The target is a toxin of the RelE/ParE family, from a type II toxin-antitoxin system of Shewanella algae; the sequence shown may be one domain of it. Such toxins are normally held in check by a partner antitoxin.

Target sequence: MNMNYSVVWEDDGVSDRLQHIEHLFENAGEAVAVKANNKVSSATDLLSASPYMGVGWSGKGRRLNIPALKISLFYSVDDEMKEVRISRMLHNSIRL

The site lies mostly on helices. Val14, Leu18, Ile21, Phe25, Ala33 and Val34 give it a greasy surface, Glu22, Glu26 and Glu30 an acidic side, and Arg17 and Asn37 further polar groups. Trp9, on a strand, sits at one edge.

The binder is a nanobody, numbered sequentially along the chain shown.

Starting binder: EVQLVESGGGLVQAGGSLRLSCVASGITSNDFFLAWYRQPPGNERDWVATISIRRPYYADSVKGRFTVSRDNAKNTLYLQMNSLEPEDTATYYCWDFFNGIWGQGTLVTVSS

Structure prediction before any mutation:
């Protein structure tokens, strides 16, 4: 079944993603920031199609690593609403 | 759903000014990374300016001449273009980084 889940970014996840993009604009320029943003979008597209592809993380939470960016998406799956809810996007050196 | 509509384009003489607007509907906190791009005739889209919540960023070719700003109460992105040159001729597009959505574009023609 080719049913896609909606990707919903929770407020902390939104802040994390925008902080990452802004950091790249400041330190590396538009081209690098756009490429990184596209990799995040590609990762969430994969989660939309395969919500459980990440690994289990603390309770019902899940984690998907984006190796090229050295960041992880922390998310949960709501099968009733058909949603992937992104709660955080953090550099892999940051412990939760 | 986020939709972006640009306006304010037109014909202007070199050295002149124009102010472009991009009105966004369906904007949430997710949409504060808005940008202006432009596509010169027969060329690819080039980045012009981006605004985050608190900071603008500019391409070198427009720095000092163009100013991007945002009115959050109106969900409107502005591009003030001063000291226009013929090479600024292009269709100008608004872009939402977060949602990956383009506006329809507004044409700016700068004559000598």
């Amino acid at each position: 079944m080719n049913m896609n889940y909606s990707v919903v970014w929770e407020d902390d996840g939104v802040s994390d993603r925008l902080q990452h993009i802004e950091h790249l604009f400041e330190n590396a320029g538009e081209a690098v920031a756009v490429k990184a943003n596209n990799k995040v979008s590609s990762a969430t597209d994969l989660l939309s199609a395969s919500p459980y592809m990440g690994v289990g993380w603390s309770g019902k939470g899940r984690r998907l690593n984006i190796p090229a960016l050295k960041i992880s998406l922390f998310y949960s799956v709501d099968d009733e609403m058909k949603e992937v809810r992104i709660s955080r996007m953090l550099h892999n050196s940051i412990r939760l | 759903e986020v939709q972006l509509v640009e306006s304010g384009g037109g014909l202007v003489q070199a050295g002149g000014s124009l102010r472009l607007s991009c009105v966004a509907s369906g904007i949430t906190s997710n949409d504060f990374f808005l940008a202006w791009y432009r596509q010169p005739p027969g060329n690819e889209r080039d980045w012009v300016a981006t605004i985050s919540i608190r900071r603008p960023y500019y391409a070198d070719s427009v720095k000092g001449r163009f100013t991007v700003s945002r009115d959050n109460a109106k969900n409107t992105l502005y591009l003030q273009m001063n000291s226009l040159e013929p090479e600024d001729t292009a269709t100008y597009y608004c872009w939402d980084f977060f949602n990956g959505i383009w506006g329809q574009g507004t044409l700016v023609t700068v004559s000598s």

In the starting model, the binder's Phe32, Phe33, Phe97 and Phe98 covered greasy target residues, while Ser52, Arg55 and Tyr57 lay along the acidic side. All structures and rankings here were computed; no binding was measured. Each trial altered the incumbent, the best design so far, and only a design that ranked above it took its place.

### Trial 1: positions 33, 52 and 57

Phe33Ile/Ser52Tyr/Tyr57His came out behind in the prediction, and the starting design remained the incumbent. In CDR1, Phe33 had touched the target's Leu18, Ile21, Glu22 and Phe25; Ile33 kept only Leu18. In CDR2, Tyr52 gained Ile21 and Phe25 but lost a hydrogen bond to Glu22, and His57 no longer met Phe25. The lost aromatic surface may have mattered, though the three replacements cannot be separated.

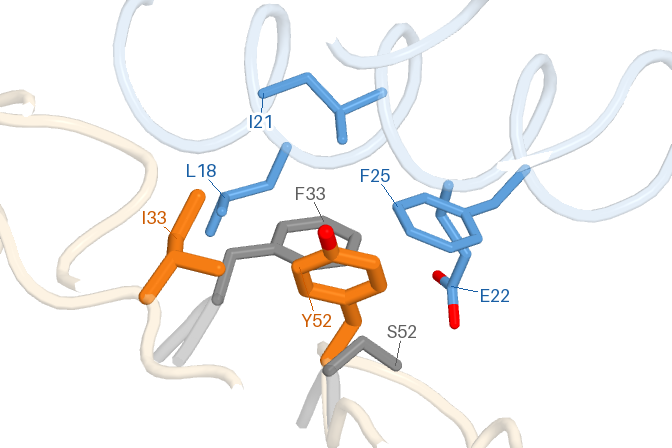
Phe33Ile and Ser52Tyr, with old side chains gray, new ones orange and the target's Leu18, Ile21, Glu22 and Phe25 blue. In every panel, a dashed line is a polar contact in that particular model; the text counts only contacts that most of the models share.

### Trial 2: positions 50 and 98

With Thr50Lys/Phe98Ser, the design fell far behind in the prediction and was dropped. Thr50, in CDR2, had rested on the target's Phe25, and Phe98, in CDR3, on Arg17 and Leu18. The variant had no reliable predicted placement, so its new contacts cannot be read. A plausible reason is that small, polar Ser98 could not replace the greasy bulk of Phe98.

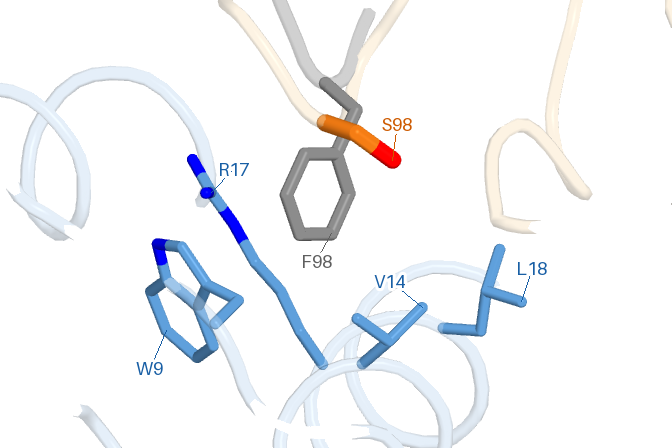
Phe98Ser beside the target's Trp9, Val14, Arg17 and Leu18.

### Trial 3: positions 52 and 53

Ser52Thr/Ile53Arg came out ahead in the prediction and became the incumbent. Ile53, in CDR2, had made no steady contact; Arg53 reached Leu18 and formed a salt bridge with the target's Glu22, its backbone adding a hydrogen bond. Thr52 still touched Glu22 but lost Ser52's hydrogen bond, and Arg55 gave up its salt bridge with Glu26. The new positive charge beside an acidic residue probably helped.

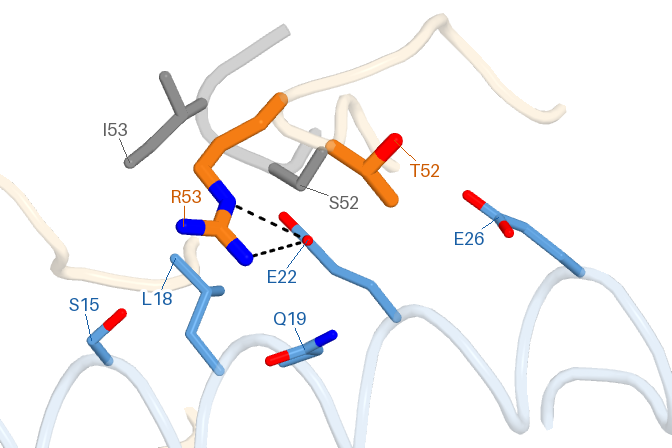
Ser52Thr and Ile53Arg near the target's Ser15, Leu18, Gln19, Glu22 and Glu26.

### Trial 4: positions 57 and 98

Tyr57Gly/Phe98Trp came out behind in the prediction, leaving the incumbent in place. Trp98 kept Phe98's contacts with Val14, Arg17 and Leu18. Gly57, having no side chain, lost both the packing and the hydrogen bond that Tyr57 had made with the target's Glu26. That loss is the likelier cause, but Trp98 was not tested alone.

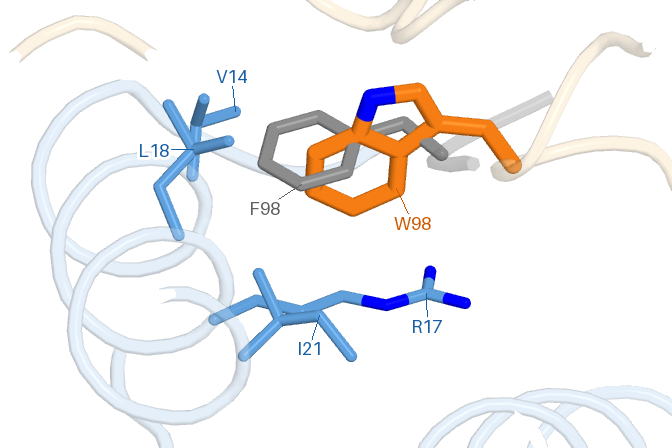
Phe98Trp against the target's Val14, Arg17, Leu18 and Ile21.

### Trial 5: positions 33 and 97

Phe33Ala/Phe97Trp came out ahead in the prediction, and both replacements were carried forward. Ala33 gave up nearly all of Phe33's contacts. In CDR3, Trp97 kept Phe97's contacts with Ile21, Phe25, Val34 and Asn37, including the backbone hydrogen bond to Asn37, and added Ala33 of the target. Phe32 also moved onto Val14 and Leu18. The larger aromatic surface of Trp97 may have outweighed the loss at position 33.

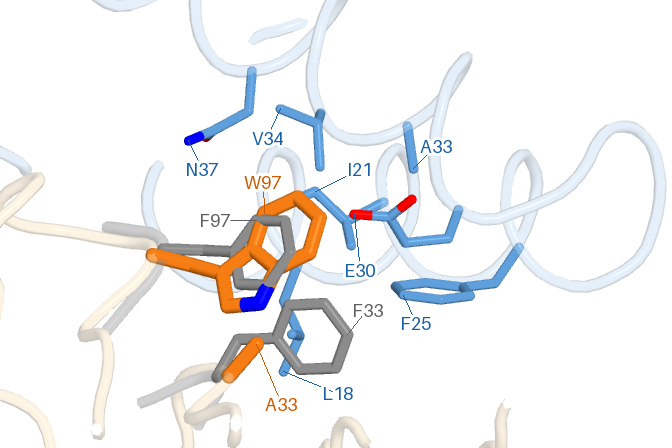
Phe33Ala and Phe97Trp with the target's Leu18, Ile21, Phe25, Glu30, Ala33, Val34 and Asn37.

### Trial 6: positions 53, 54 and 57

Arg53Phe/Arg54Leu/Tyr57Asp dropped far behind in the prediction and was not kept. In the incumbent, Arg53 now lay on Leu18, while Arg54 held the salt bridge with the target's Glu22; Tyr57 touched Phe25 and Glu26. No trustworthy placement was predicted for the variant. Removing two positive charges and adding a negative one beside an acidic surface probably hurt.

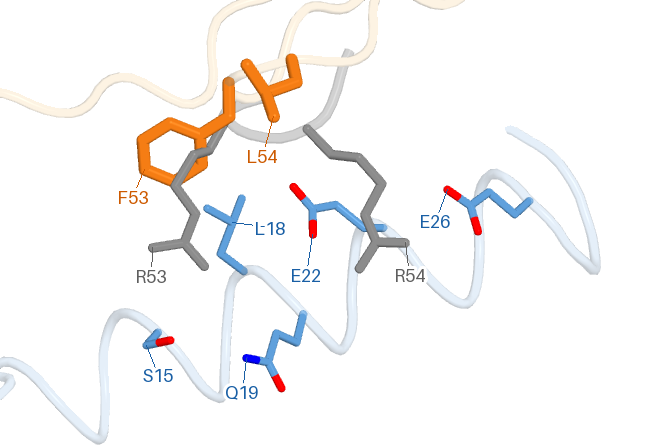
Arg53Phe and Arg54Leu, laid over the incumbent's pose, near the target's Ser15, Leu18, Gln19, Glu22 and Glu26.

### Trial 7: positions 32 and 50

Phe32Leu/Thr50Asp also ended far behind in the prediction, so the incumbent stood. Phe32, in CDR1, had covered the target's Val14, Arg17, Leu18 and Ile21, and Thr50 had touched Phe25. The variant's placement was again too uncertain to read. Putting a charged Asp50 where Thr50 met a greasy ring is one likely fault; the share due to Leu32 is unknown.

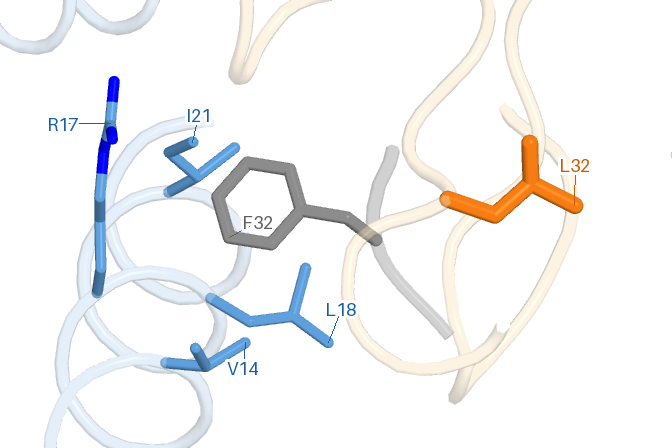
Phe32Leu, laid over the incumbent's pose, with the target's Val14, Arg17, Leu18 and Ile21.

### Trial 8: positions 31, 32 and 100

Asp31Pro/Phe32Tyr/Gly100Asn came out ahead in the prediction and became the new incumbent. Tyr32 kept Val14 and Leu18 but left the target's Arg17 and Ile21. Neither Pro31 nor Asn100, in CDR1 and CDR3, made a steady contact. Tyr57 gained Glu22, while Arg54 lost its packing there. These modest shifts do not explain the gain, and no single replacement can be credited.

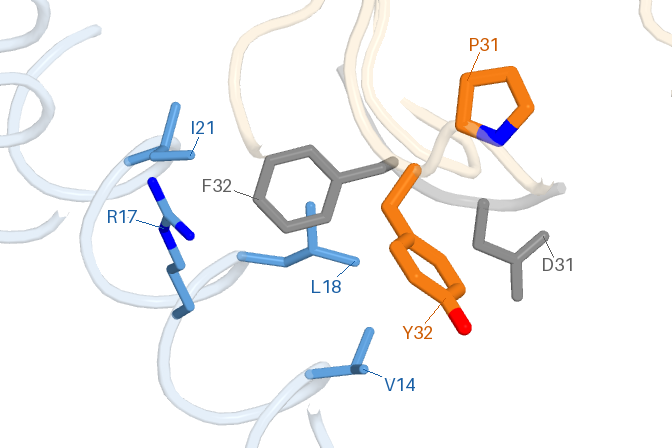
Asp31Pro and Phe32Tyr near the target's Val14, Arg17, Leu18 and Ile21.

### Trial 9: positions 53 and 98

Arg53Leu/Phe98Asp came out far behind in the prediction and was set aside. Leu53 still touched the target's Leu18, as Arg53 had. Phe98, by then resting on Trp9, Val14, Arg17 and Leu18, gave way to an Asp98 with no steady contact. A charged side chain is a poor match for this mostly greasy patch, which probably accounts for much of the drop.

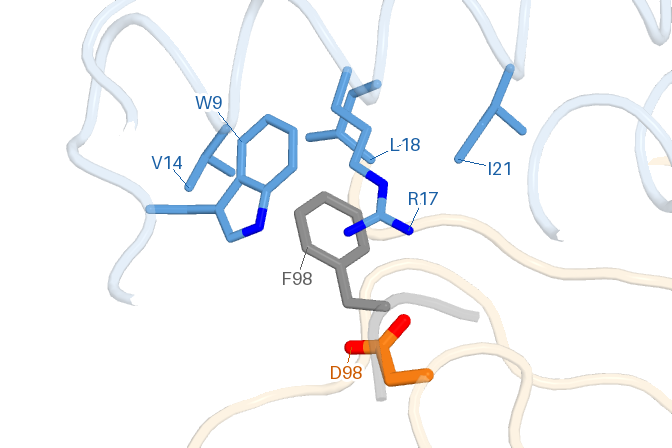
Phe98Asp with the target's Trp9, Val14, Arg17, Leu18 and Ile21.

### Trial 10: positions 33, 52 and 53

Ala33Val/Thr52Lys/Arg53Leu was far behind in the prediction, and the incumbent was unchanged. Val33 made the same faint contact with Leu18 as Ala33. Lys52 even gained a salt bridge with the target's Glu22 in place of Thr52's hydrogen bond. Leu53 lost Arg53's contact with Leu18, and Tyr57 left Glu22. These contacts do not fully explain so large a drop.

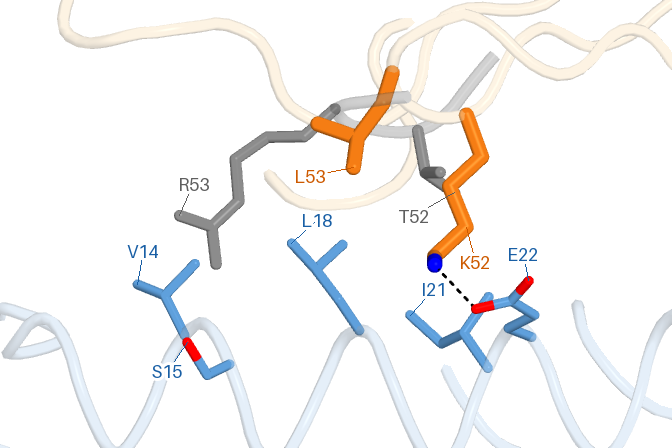
Thr52Lys and Arg53Leu near the target's Val14, Ser15, Leu18, Ile21 and Glu22.

### Trial 11: positions 32 and 98

Tyr32Phe/Phe98Tyr landed far behind in the prediction and was discarded. Phe32 exchanged Val14 for the target's Arg17 and Ile21 while keeping Leu18. Tyr98 held on to Trp9 alone, losing Val14, Arg17 and Leu18. The added hydroxyl may have made Tyr98 less suited to the greasy patch, though Phe32 could also have contributed.

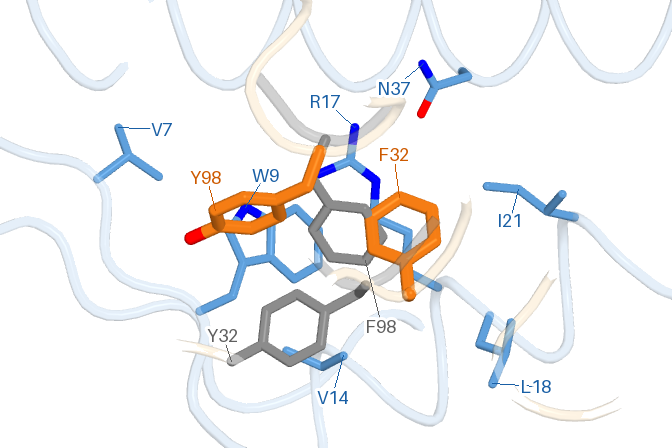
Tyr32Phe and Phe98Tyr with the target's Val7, Trp9, Val14, Arg17, Leu18, Ile21 and Asn37.

### Trial 12: positions 52 and 57

For Thr52Asp/Tyr57His, the result was again far behind in the prediction, with no change of incumbent. Asp52 lost Thr52's hydrogen bond to Glu22 and its contact with Leu18, and sat close to the target's Glu26, which carries the same charge. His57 kept Phe25 and Glu26 but lost Tyr57's hydrogen bond. Arg53 regained a salt bridge with Glu22, evidently without making up the difference. Repulsion between like charges probably contributed.

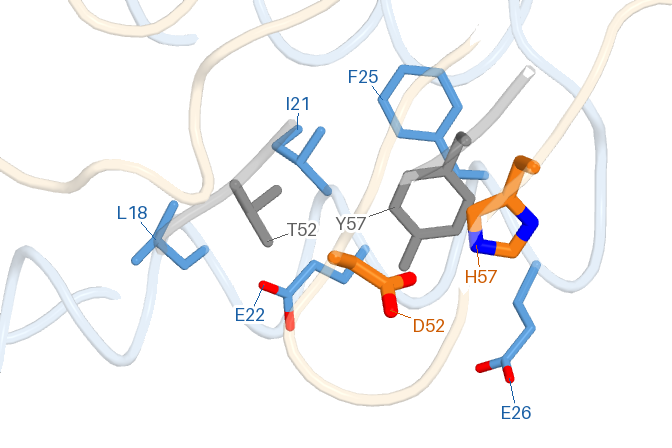
Thr52Asp and Tyr57His near the target's Leu18, Ile21, Glu22, Phe25 and Glu26.

### Trial 13: positions 55 and 97

Arg55Val/Trp97Ser came out behind in the prediction, and the incumbent held. Arg55, in CDR2, had bridged the target's Glu22 and Glu26; Val55 scarcely met either. Ser97 kept the backbone hydrogen bond to Asn37 but lost Trp97's packing on Ile21, Phe25, Ala33, Val34 and Asn37. Lost charge pairing and lost aromatic surface both offer likely reasons, and the trial does not separate them.

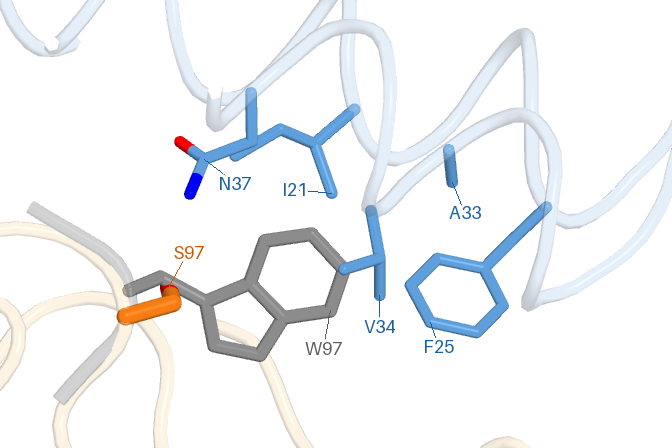
Trp97Ser with the target's Ile21, Phe25, Ala33, Val34 and Asn37.

### Trial 14: positions 52 and 98

Thr52Ile/Phe98Tyr came out far behind in the prediction and went no further. Ile52 gained Ile21 and Phe25 but lost Leu18 and the hydrogen bond to the target's Glu22. Tyr98 kept Trp9, Val14 and Arg17, with a new backbone hydrogen bond to Arg17, but lost Leu18. Reduced polarity at 52 and added polarity at 98 may both have been poor matches.

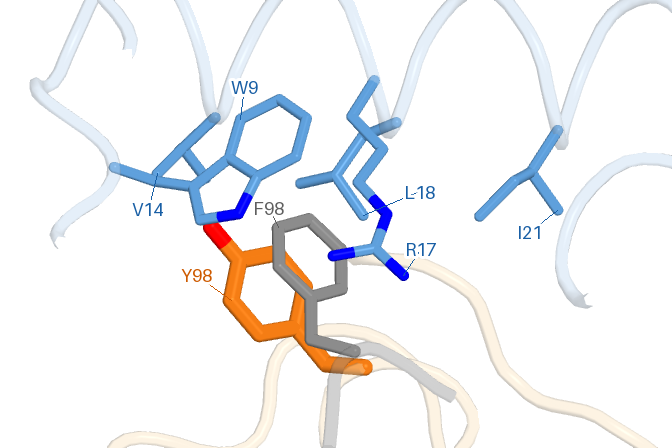
Phe98Tyr against the target's Trp9, Val14, Arg17, Leu18 and Ile21.

### Trial 15: positions 53 and 97

Arg53Met/Trp97Phe came out behind in the prediction, so the incumbent stayed. Met53 kept Arg53's contact with Leu18. Phe97 retained Phe25, Val34 and Asn37 but lost the target's Ile21 and Ala33, along with a backbone hydrogen bond to Arg17. The smaller ring of Phe97 probably covered less of the greasy surface, although Met53 also removed a positive charge.

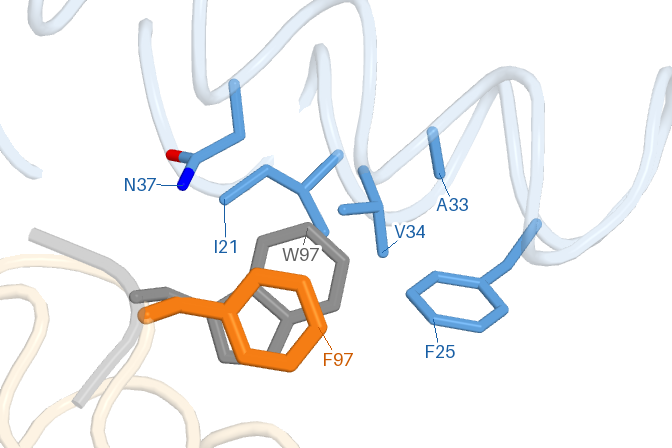
Trp97Phe with the target's Ile21, Phe25, Ala33, Val34 and Asn37.

### Trial 16: positions 50, 52 and 98

Thr50Ile/Thr52Tyr/Phe98Val finished far behind in the prediction and was rejected. The replaced residues had touched Phe25 (Thr50), Leu18 and Glu22 (Thr52), and the patch from Trp9 to Leu18 (Phe98). With no dependable placement for the variant, its contacts cannot say which replacement did the harm. Val98, smaller and not aromatic, may have filled the patch poorly.

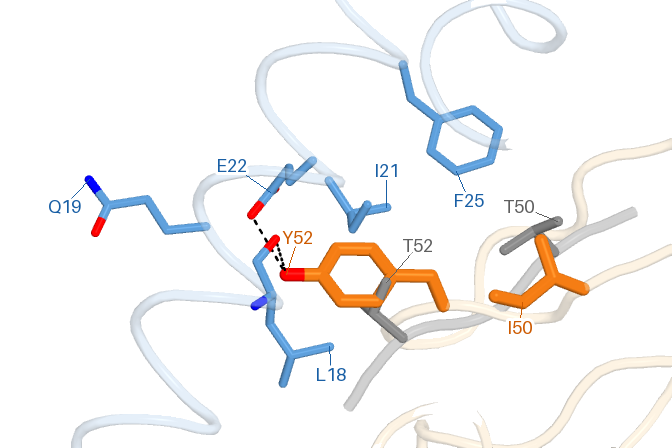
Thr50Ile and Thr52Tyr near the target's Leu18, Gln19, Ile21, Glu22 and Phe25.

### Trial 17: positions 53, 55 and 57

Arg53Leu/Arg55Ser/Tyr57Arg came out behind in the prediction and was not carried forward. Ser55 lost both of Arg55's salt bridges, keeping only a faint contact with the target's Glu26. Arg57 made a hydrogen bond to the backbone of Glu26 but lost Tyr57's packing on Glu22, Phe25 and Glu26. Leu53 moved from Leu18 to Glu22. The missing charge pairs at 55 probably mattered.

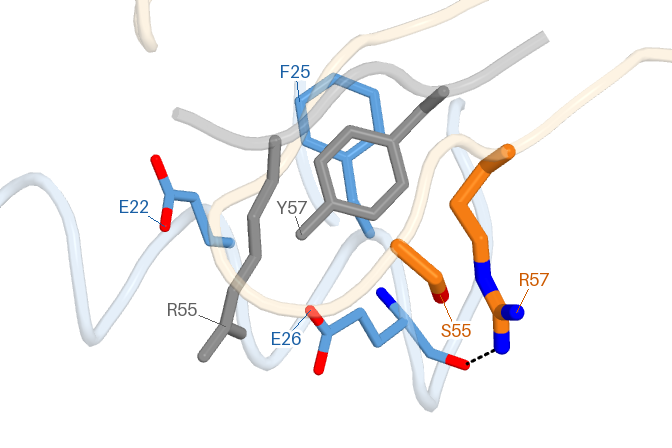
Arg55Ser and Tyr57Arg with the target's Glu22, Phe25 and Glu26.

### Trial 18: positions 97 and 98

Trp97Phe/Phe98Leu came out far behind in the prediction, leaving the incumbent as it was. Phe97 lost the target's Ile21 and Ala33, and Leu98 lost Trp9 and Val14 while keeping Arg17 and Leu18. Arg54 gained a salt bridge with Glu26, which did not rescue the design. Less aromatic surface at two neighboring positions is a reasonable explanation.

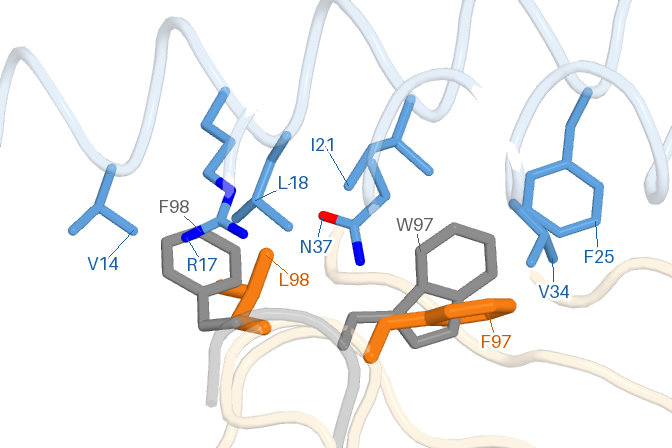
Trp97Phe and Phe98Leu near the target's Val14, Arg17, Leu18, Ile21, Phe25, Val34 and Asn37.

### Trial 19: positions 52 and 55

Thr52Ile/Arg55Met came out behind in the prediction, and the incumbent was kept. Ile52 again exchanged Leu18 and the hydrogen bond to Glu22 for Ile21 and Phe25. Met55 made no steady contact, whereas Arg55 had paired with the target's Glu22 and Glu26. Replacing a positive side chain with a neutral one on this acidic side probably cost more than the added greasy contacts returned.

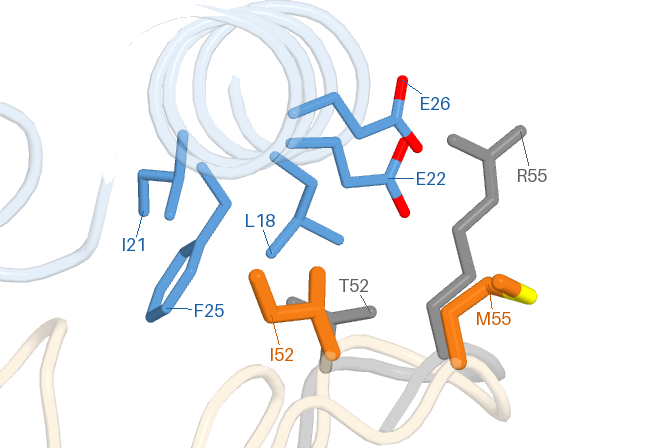
Thr52Ile and Arg55Met with the target's Leu18, Ile21, Glu22, Phe25 and Glu26.

### The final design and what the target wants

The best design overall was the one that emerged from Trial 8. It combined Asp31Pro, Phe32Tyr, Phe33Ala, Ser52Thr, Ile53Arg, Phe97Trp and Gly100Asn, and came out far ahead of the start in the prediction.

Final binder: EVQLVESGGGLVQAGGSLRLSCVASGITSNPYALAWYRQPPGNERDWVATITRRRPYYADSVKGRFTVSRDNAKNTLYLQMNSLEPEDTATYYCWDWFNNIWGQGTLVTVSS

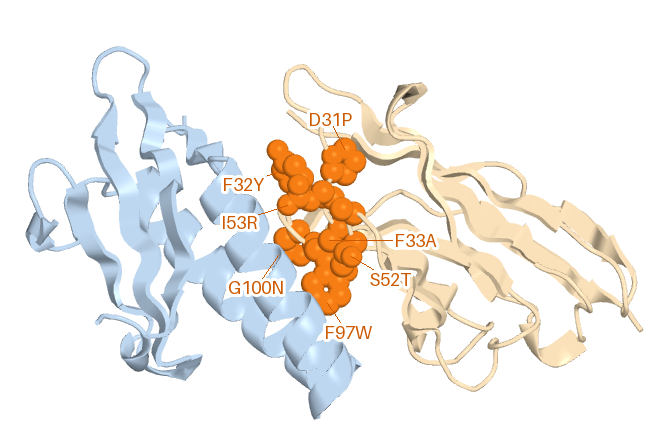
The whole final complex, with the target pale blue, the binder pale orange and the side chains that differ from the start as orange spheres.

The predictions favored large aromatic side chains in CDR3. Trp97 covered Ile21, Phe25, Ala33 and Val34 of the target, and both Phe97 and Ser97 accompanied losses. Phe98 filled the patch formed by Trp9, Val14, Arg17 and Leu18; Ser, Asp, Tyr, Val, Leu and Trp all appeared there in losing designs, always beside other replacements.

Along the acidic side, they favored Arg55 to pair with Glu22 and Glu26, Tyr57 to meet Phe25 and Glu26, and a small, polar Thr52 near Glu22. Arg53 belonged to the best design, but its own share was never isolated. Thr50, against Phe25, was best left alone, as Lys, Asp and Ile each coincided with a large loss.

In CDR1, Ala33 served better alongside Trp97 than its bulk would suggest, and Tyr32 suited the final design, though neither was tested alone. The things to avoid were acidic residues facing Glu22 and Glu26, charged or small polar residues at 98, and trading Arg55 for a neutral side chain.